Mutating a minibinder against a Bacillota non-canonical purine NTP pyrophosphatase

The surface that this binder covered on its target, a non-canonical purine NTP pyrophosphatase from Bacillota, was largely hydrophobic. One part was a loop carrying phenylalanines, prolines, glycines and an asparagine. Beside it, a helical stretch presented a tryptophan, leucines and an aspartate. All structures and outcomes here were computed predictions, with nothing measured in an assay.

Target sequence: MEIIYATSNAVKFEIATTVLRETNMTLKQSNIDVPEIQSMKVEDIARFSSIWARDKLGSSVIVTDVGLYINALNGFPGPFVKFANYWLTAEDVIKLLEDKEDRTVYIKECLAFCEIDSEPLIFQKQIKGTITKEIRSENGSLMDKLVIPENDSLLLDIPSNEFISFWVKHSAFNPFKEWIQTGKTFDKC

Starting binder, 63 residues: LSEAQKKFYRKVILRAAKKYIERVAAGELDDDDDDVDDGGFSYKMFRKAVIESYDEVAREEYG

The predicted pose of the binder on its target:
Amino acid sequence: MEIIYATSNAVKFEIATTVLRETNMTLKQSNIDVPEIQSMKVEDIARFSSIWARDKLGSSVIVTDVGLYINALNGFPGPFVKFANYWLTAEDVIKLLEDKEDRTVYIKECLAFCEIDSEPLIFQKQIKGTITKEIRSENGSLMDKLVIPENDSLLLDIPSNEFISFWVKHSAFNPFKEWIQTGKTFDKC
Amino acid sequence: LSEAQKKFYRKVILRAAKKYIERVAAGELDDDDDDVDDGGFSYKMFRKAVIESYDEVAREEYG
């Protein structure tokens, strides 16, 4: 069965195809420019984006979206992690935390699978971690520079030969794969 | 965007983040705010802080 993954990110596409290896699913990448809707929950963003992309492409699609939730900052930036990465530095985020003791953070990924005549199905995965106390590099996204996943190294420091396997482990494509492999007992909306 | 525009919007977003964090910590949440997600992030509160911060920074820059 063929599904379009609407993403311009080749690394995300490689992770997704790696997770789905040895299944009957075939992913095709589409670099279609999916409109960003006004800020809502990550799930709502993925849901609306999947419906739009399905209608535009005339095919079953997957979209994914990510949020970064820093406990001591009351969930900031949440689903706006892309905008925060554009406007703020990692040093700005550490400064916001200077008087806070709780450094807990969550990275939440939401996958929306939208078939032609159905409402989207939603699959989620998250990583719990901590925000680092020191910035070690000018390179990388806010998440790469700031997040130390539980029982792991700073994201930026993950060796290149372990990068794909790390993200394969934490991908929202895993619960999607499990749903497919257990016979899809849930009704498609 | 130009360097000047990036510096302007950085001031806005950083100020907005500070307002948001302080207001939520102070218990100033809107009880009707249905868009608080599982991570505790309030879109309405943050958007309000952005609008206020934009106006303040613009006034400071242009009088």

The binder's first helix lay across this surface. Its Lys6, Tyr9 and Ile13 gathered around target Trp87, its Arg10 formed a salt bridge with target Asp92, and its Tyr20 and Ile21 hydrogen-bonded to target Asn74. From the binder's connecting loop, Phe41 spread over the target's Gly75 to Phe80, while Tyr43 and Phe46 in the second helix met target Phe80 and Phe76, respectively. A script chose the mutations, and each candidate was built on and compared with the baseline, the best design up to that point.

The first candidate carried Gly39→Tyr in the binder's loop, and the modelled interface improved. Glycine had only grazed target Tyr69, Gly75 and Lys108. Tyrosine rested against Tyr69, Tyr106 and Lys108 on the target's strands and hydrogen-bonded to Gln126. A ring with a polar tip plausibly suited this mix of aromatic and polar neighbours, enough to outweigh binder Asp37 losing its packing and hydrogen bond with target Tyr69. This candidate became the baseline.

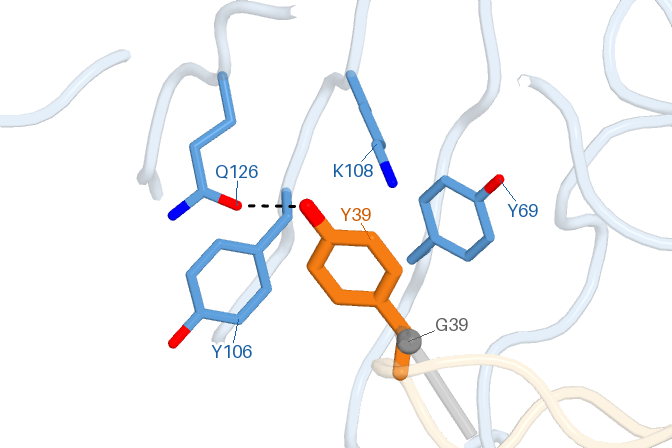
Gly39→Tyr beside target Tyr69, Tyr106, Lys108 and Gln126, with the old residue in gray, the new one in orange and the target's residues in blue. Only one of the repeated predictions is pictured each time, with dashes for its possible hydrogen bonds; some don't hold up in repeat predictions, and the text doesn't count them.

Ala25→Phe, near the end of the first helix, ranked worse and was dropped. Alanine had lightly brushed target Asn74, whereas phenylalanine leaned on target Lys100. The contacts did not explain the decline, but they showed that reaching another target residue was no guarantee of a gain.

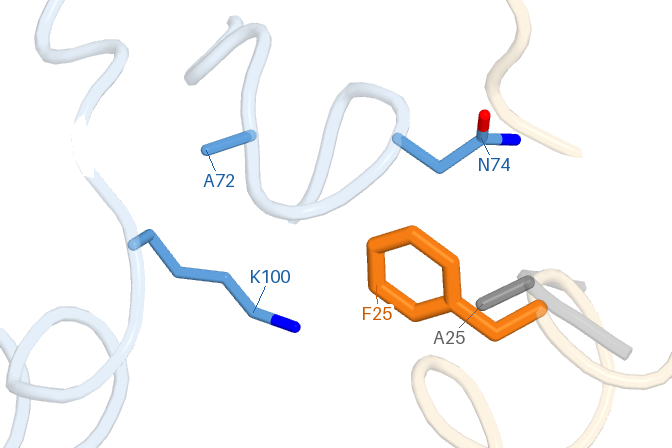
Ala25→Phe with target Ala72, Asn74 and Lys100.

With Leu14→Pro in the first helix and Tyr43→Gln in the second, the modelled interface deteriorated. Leucine had touched target Leu88, Asp92 and Leu96, of which proline kept only Leu88. Glutamine gave up target Gln38 but stayed against Ser39, Met40 and Phe80, adding a hydrogen bond to the Ser39 backbone. Elsewhere, binder Arg10 lost its salt bridge to Asp92 and settled on Trp87, and target Asn74 lost its hydrogen bond with binder Ile21 while gaining a backbone one with Phe41. Proline lacks the amide hydrogen that a helix relies on, so a disturbed first helix was a reasonable suspect, although neither mutation was tested alone. Both were discarded.

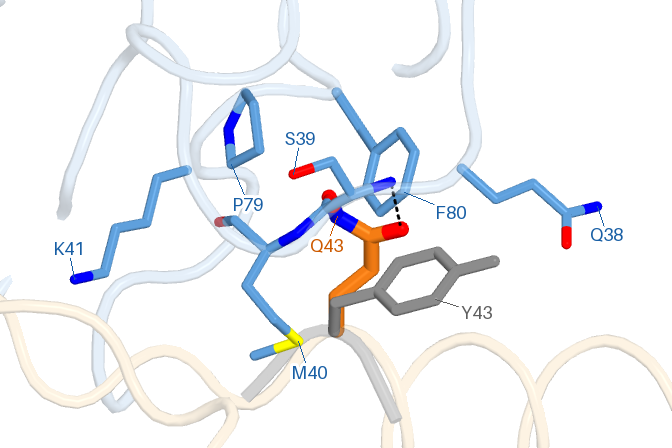
Tyr43→Gln among target Gln38, Ser39, Met40 and Phe80.

The candidate combining Ala17→Gly in the first helix with Phe46→Ser in the second ranked far worse. Both original residues had pressed against target Phe76, and the mutant could not be placed reliably on the target, so there were no new contacts to read. Glycine tends to destabilize helices, and serine cannot cover a hydrophobic surface as a phenyl ring does. Either effect, or the two together, could have undone the packing around Phe76.

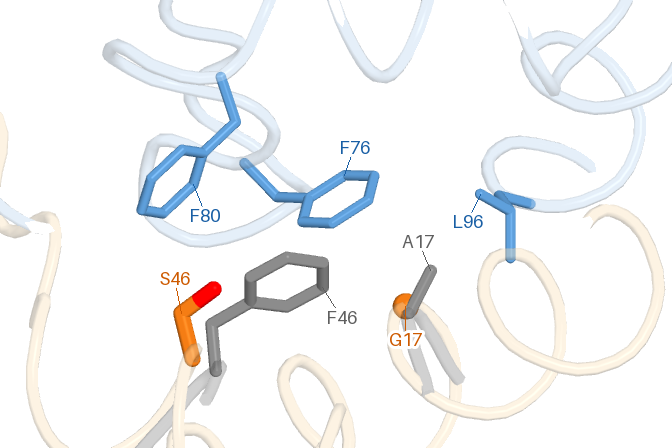
Ala17→Gly and Phe46→Ser with target Phe76, Phe80 and Leu96.

Ile21→Leu, in the first helix, left the ranking about where it was. Isoleucine had contacted target Leu73 and Leu96 and made a backbone hydrogen bond to Asn74, while leucine retained only Leu73. Binder Tyr20 also came off target Phe76. In return, binder Ala17 reached Leu96, and binder Tyr20 and Gly40 made new hydrogen bonds to Asn74. The gains and losses apparently balanced, and the baseline kept isoleucine.

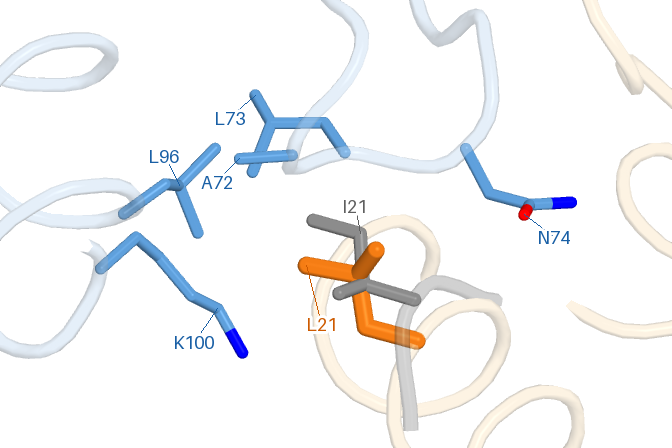
Ile21→Leu near target Leu73, Asn74 and Leu96.

When Leu14→Ser and Ile21→Asn were made together in the first helix, the modelled interface deteriorated sharply. The original side chains had covered target Leu73, Leu88 and Leu96 between them, and the replacement design had no trustworthy bound arrangement. Serine and asparagine are costly to bury against leucines, which offer their polar groups no side-chain partners. Lost hydrophobic packing was therefore a likely cause, though the share of each mutation remained unknown.

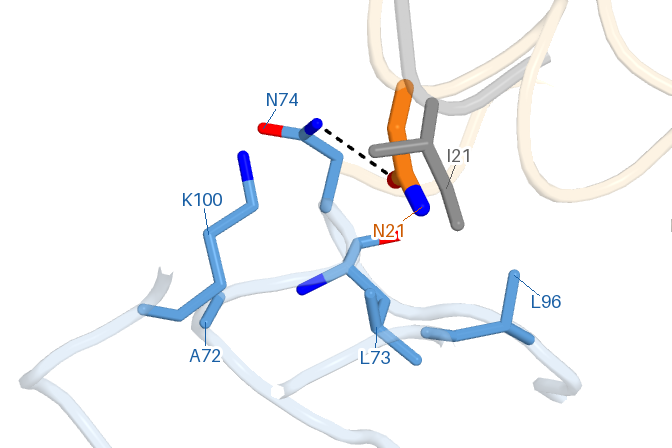
Ile21→Asn with target Leu73, Asn74 and Leu96.

Lys18→Val, also in the first helix, made no appreciable difference. The long lysine side chain had lain against target Leu96, which the shorter valine scarcely reached. That particular contact seemed to contribute little, and Lys18 stayed.

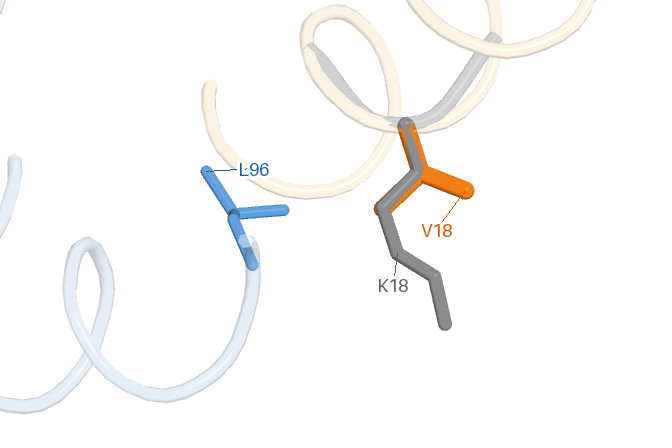
Lys18→Val next to target Leu96.

A candidate with Lys6→His and Ile13→Phe, both in the first helix, ranked better. Histidine preserved lysine's contact with target Trp87 and added Tyr86. Isoleucine had touched target Phe83, Trp87 and Leu88, and phenylalanine held on to these while extending to Phe76 and Ala84. Binder Arg10 also gained a hydrogen bond to the Trp87 backbone. The larger ring at position 13 may have filled hydrophobic space between the target's loop and helix, but histidine could also have helped, so the credit belonged to the pair. Both joined Tyr39 in the baseline.

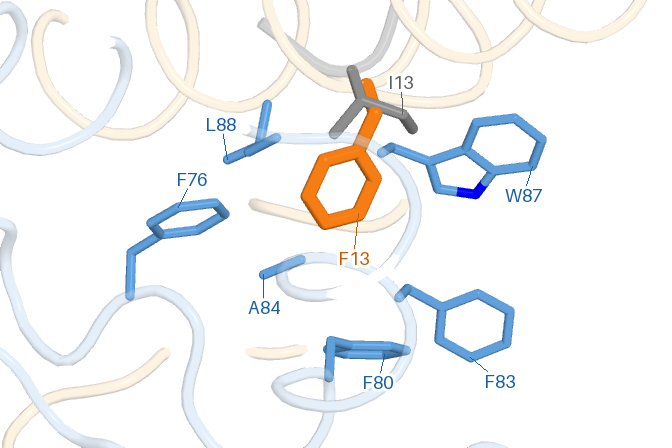
Ile13→Phe among target Phe76, Phe83, Ala84, Trp87 and Leu88.

The modelled interface deteriorated with Tyr20→Phe in the first helix. The ring still sat against target Asn74 and Phe76, but removing the hydroxyl removed the hydrogen bond to the Asn74 backbone. Since no other contact changed, this was fairly direct evidence that the bond mattered to the prediction. Tyrosine was retained.

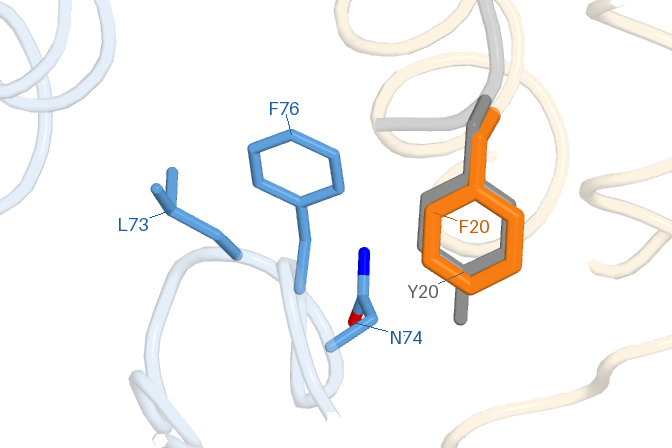
Tyr20→Phe beside target Leu73, Asn74 and Phe76.

Asp32→Asn, in the run of aspartates within the binder's loop, ranked level with the baseline and was not kept. Neither residue made a lasting contact with the target, which probably explained why removing a negative charge there had so little effect.

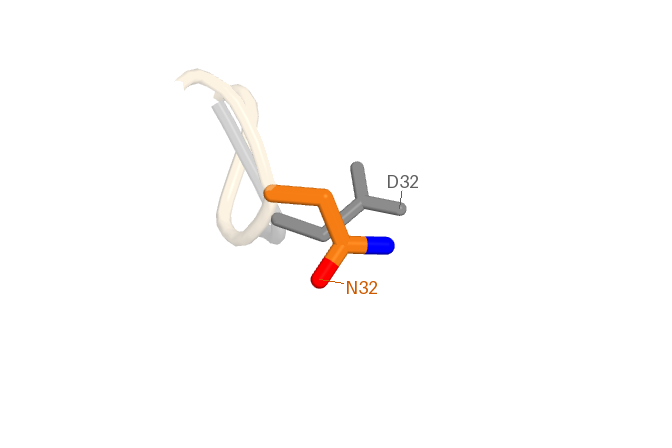
Asp32→Asn, with no target residue near enough to be drawn.

Tyr20→Ile, back in the first helix, ranked far worse. Isoleucine still touched target Phe76, but it lost both the hydrogen bond and the packing at Asn74. Further along the binder, His6 left target Tyr86, Arg10 lost its bond to the Trp87 backbone, and Phe13 left Phe76. New contacts from binder Leu14 to target Leu96 and from binder Asp35 to target Ser39 did not compensate. Set beside the milder loss with phenylalanine, this suggested that the ring and the hydroxyl of Tyr20 each helped to seat the helix.

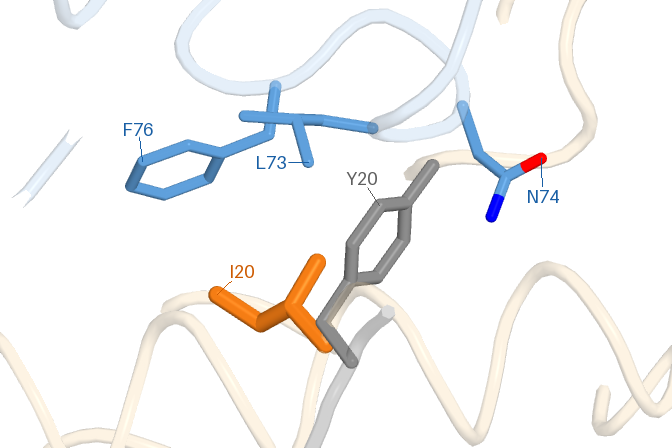
Tyr20→Ile beside target Leu73, Asn74 and Phe76.

After Tyr43→Ala in the second helix, the modelled interface was about as good as before. Tyrosine had contacted target Gln38, Ser39 and Phe80, and alanine touched Met40 and Phe80. Although it sat in the interface, this large ring appeared dispensable, in contrast to the one at binder position 20. The baseline was unchanged.

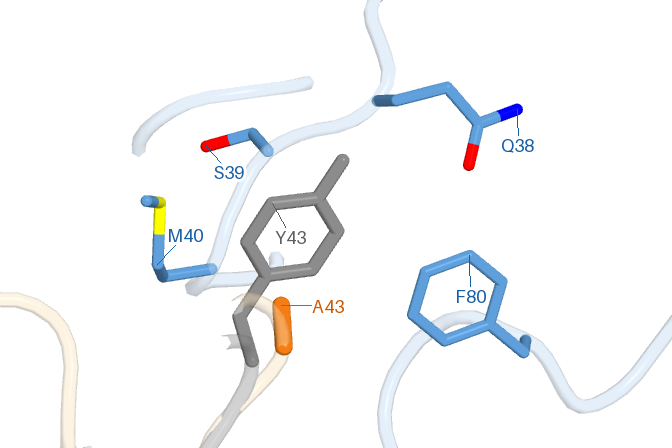
Tyr43→Ala with target Gln38, Ser39, Met40 and Phe80.

Arg47→Met, a turn further along the second helix, ranked about the same. Arginine had made no persistent contact, whereas methionine reached target Phe80. A flexible nonpolar side chain is a reasonable partner for an aromatic ring, but this contact brought no evident benefit and the mutation was set aside.

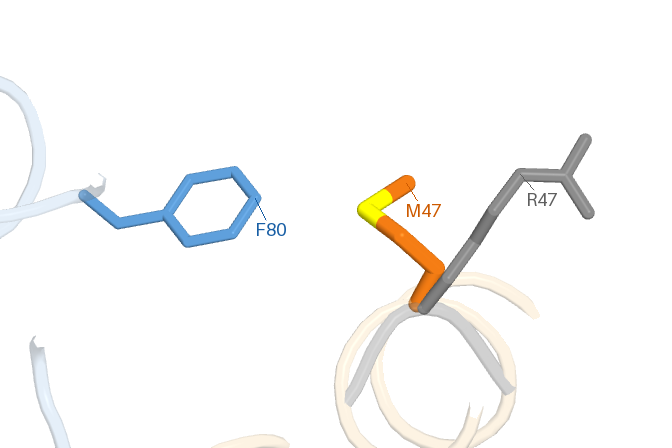
Arg47→Met near target Phe80.

Pairing Ala17→Phe in the first helix with Gly40→Thr in the loop made the modelled interface deteriorate severely. Alanine had sat against target Phe76, and glycine had just skimmed Asn74. The mutant's position on the target was too uncertain to interpret. Phenylalanine may have been too bulky for the space alanine occupied, or threonine may have disfavored a loop shape available to glycine. This candidate could not distinguish the two explanations.

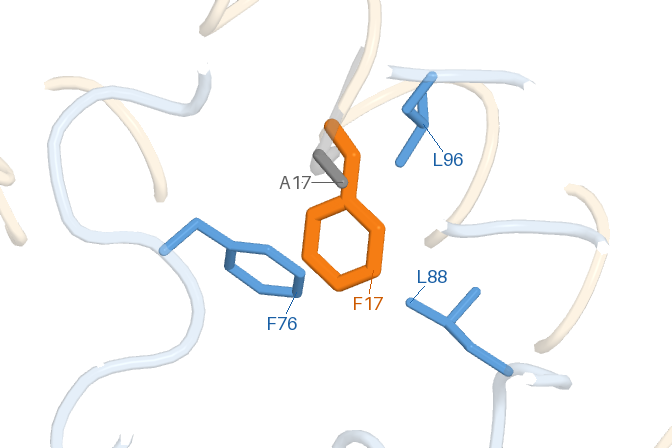
Ala17→Phe with target Phe76, Leu88 and Leu96.

Ile21→Leu and Tyr43→Ala were then combined, one in each helix, and the ranking held steady. Leucine again kept target Leu73 while losing Leu96 and the backbone hydrogen bond to Asn74, and alanine kept target Ser39 and Phe80 but not Gln38. Binder Leu14 picked up Leu96, and binder Tyr20 added a hydrogen bond to Asn74. Binder His6 traded packing on target Tyr86 for a bond to its backbone, while Arg10 lost its bond to the Trp87 backbone. Mutations tolerated separately were thus tolerated together, though neither was adopted.

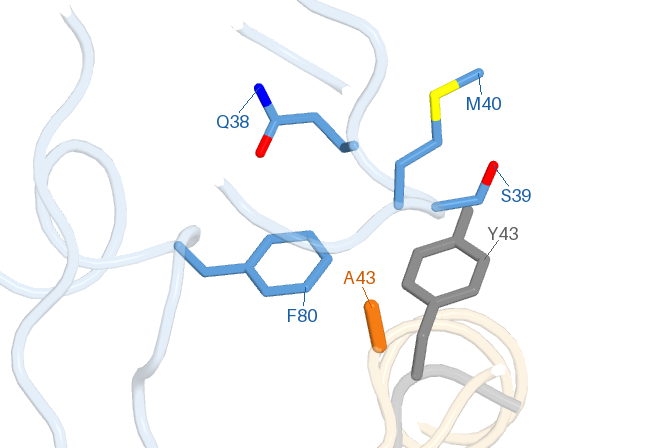
Tyr43→Ala in the double mutant, near target Gln38, Ser39, Met40 and Phe80.

With Lys7→Arg in the first helix, the modelled interface neither improved nor deteriorated noticeably. The swap preserved the positive charge, and neither side chain engaged the target consistently, so there was little for it to alter. Lysine remained.

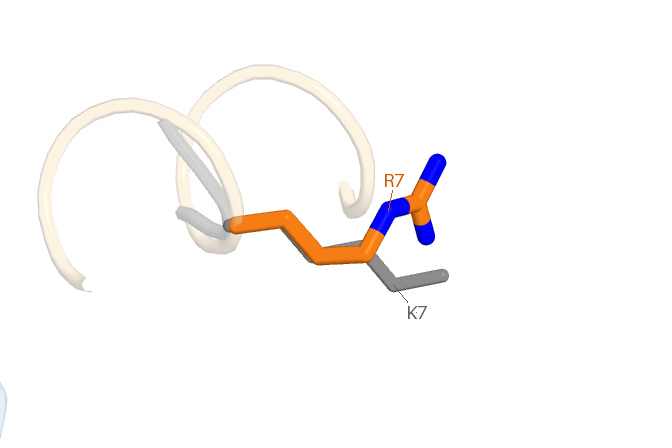
Lys7→Arg, with no target residue within drawing distance.

Asp38→Glu in the loop, together with Arg47→Met in the second helix, ranked on a par with the baseline. Neither original residue had held a stable contact. The longer glutamate formed a salt bridge with target Lys108 but also approached the negatively charged target Glu43. Methionine again met target Phe80, and binder Ile21 lost its backbone hydrogen bond to Asn74. Because Arg47→Met alone had been neutral, glutamate seemed to add little, perhaps because repulsion offset attraction. Neither mutation was carried forward.

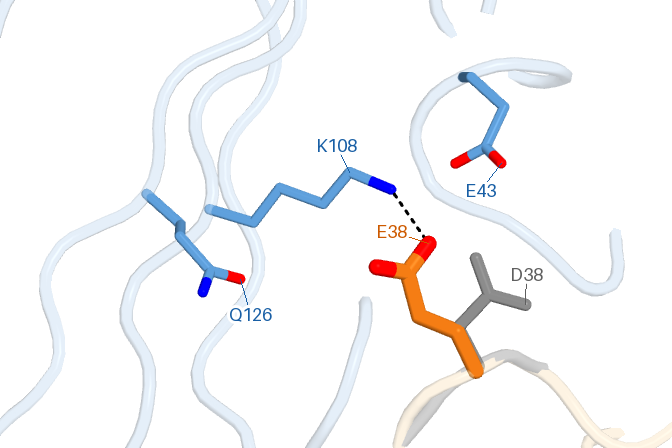
Asp38→Glu with target Glu43, Lys108 and Gln126.

The best design overall carried Lys6→His, Ile13→Phe and Gly39→Tyr. It ranked far better than the starting binder, and its interface was predicted with confidence.

Final binder: LSEAQHKFYRKVFLRAAKKYIERVAAGELDDDDDDVDDYGFSYKMFRKAVIESYDEVAREEYG

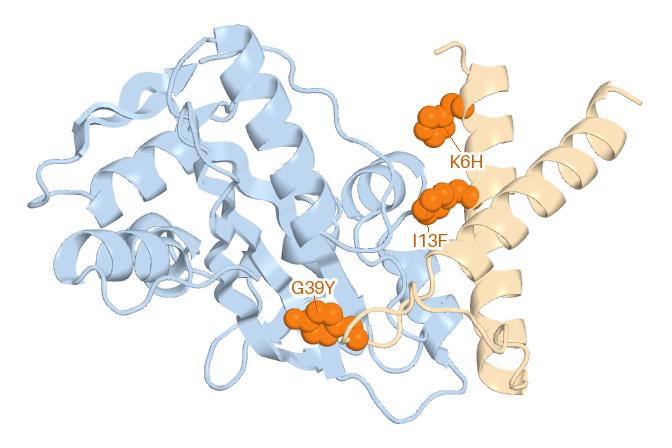
The whole final complex, with the target in pale blue, the binder in pale orange and the side chains of binder His6, Phe13 and Tyr39 as orange spheres.

Taken together, the predictions favored a binder with a hydrophobic face and well-placed aromatic residues. Tyrosine suited binder position 39, against target Tyr69, Tyr106, Lys108 and Gln126, and position 20, where both ring and hydroxyl appeared to matter at target Asn74. Binder His6 and Phe13 were favored as a pair around target Trp87. Binder Arg10 and Phe41 supplied the salt bridge to Asp92 and the cover over the target's loop, although neither was mutated. Evidence from double mutants pointed to keeping nonpolar side chains at binder positions 14, 21 and 46 and a small alanine at 17, while leucine served about as well as isoleucine at 21.

The predictions were indifferent to the swaps tried at binder positions 7, 18, 32, 38 and 47, and to alanine at 43. They disfavored phenylalanine at 25 and both replacements of Tyr20. They also went against the combinations that put proline or glycine into the first helix, set polar residues against the target's leucines, or greatly changed side-chain size at binder positions 17 and 46 beside target Phe76.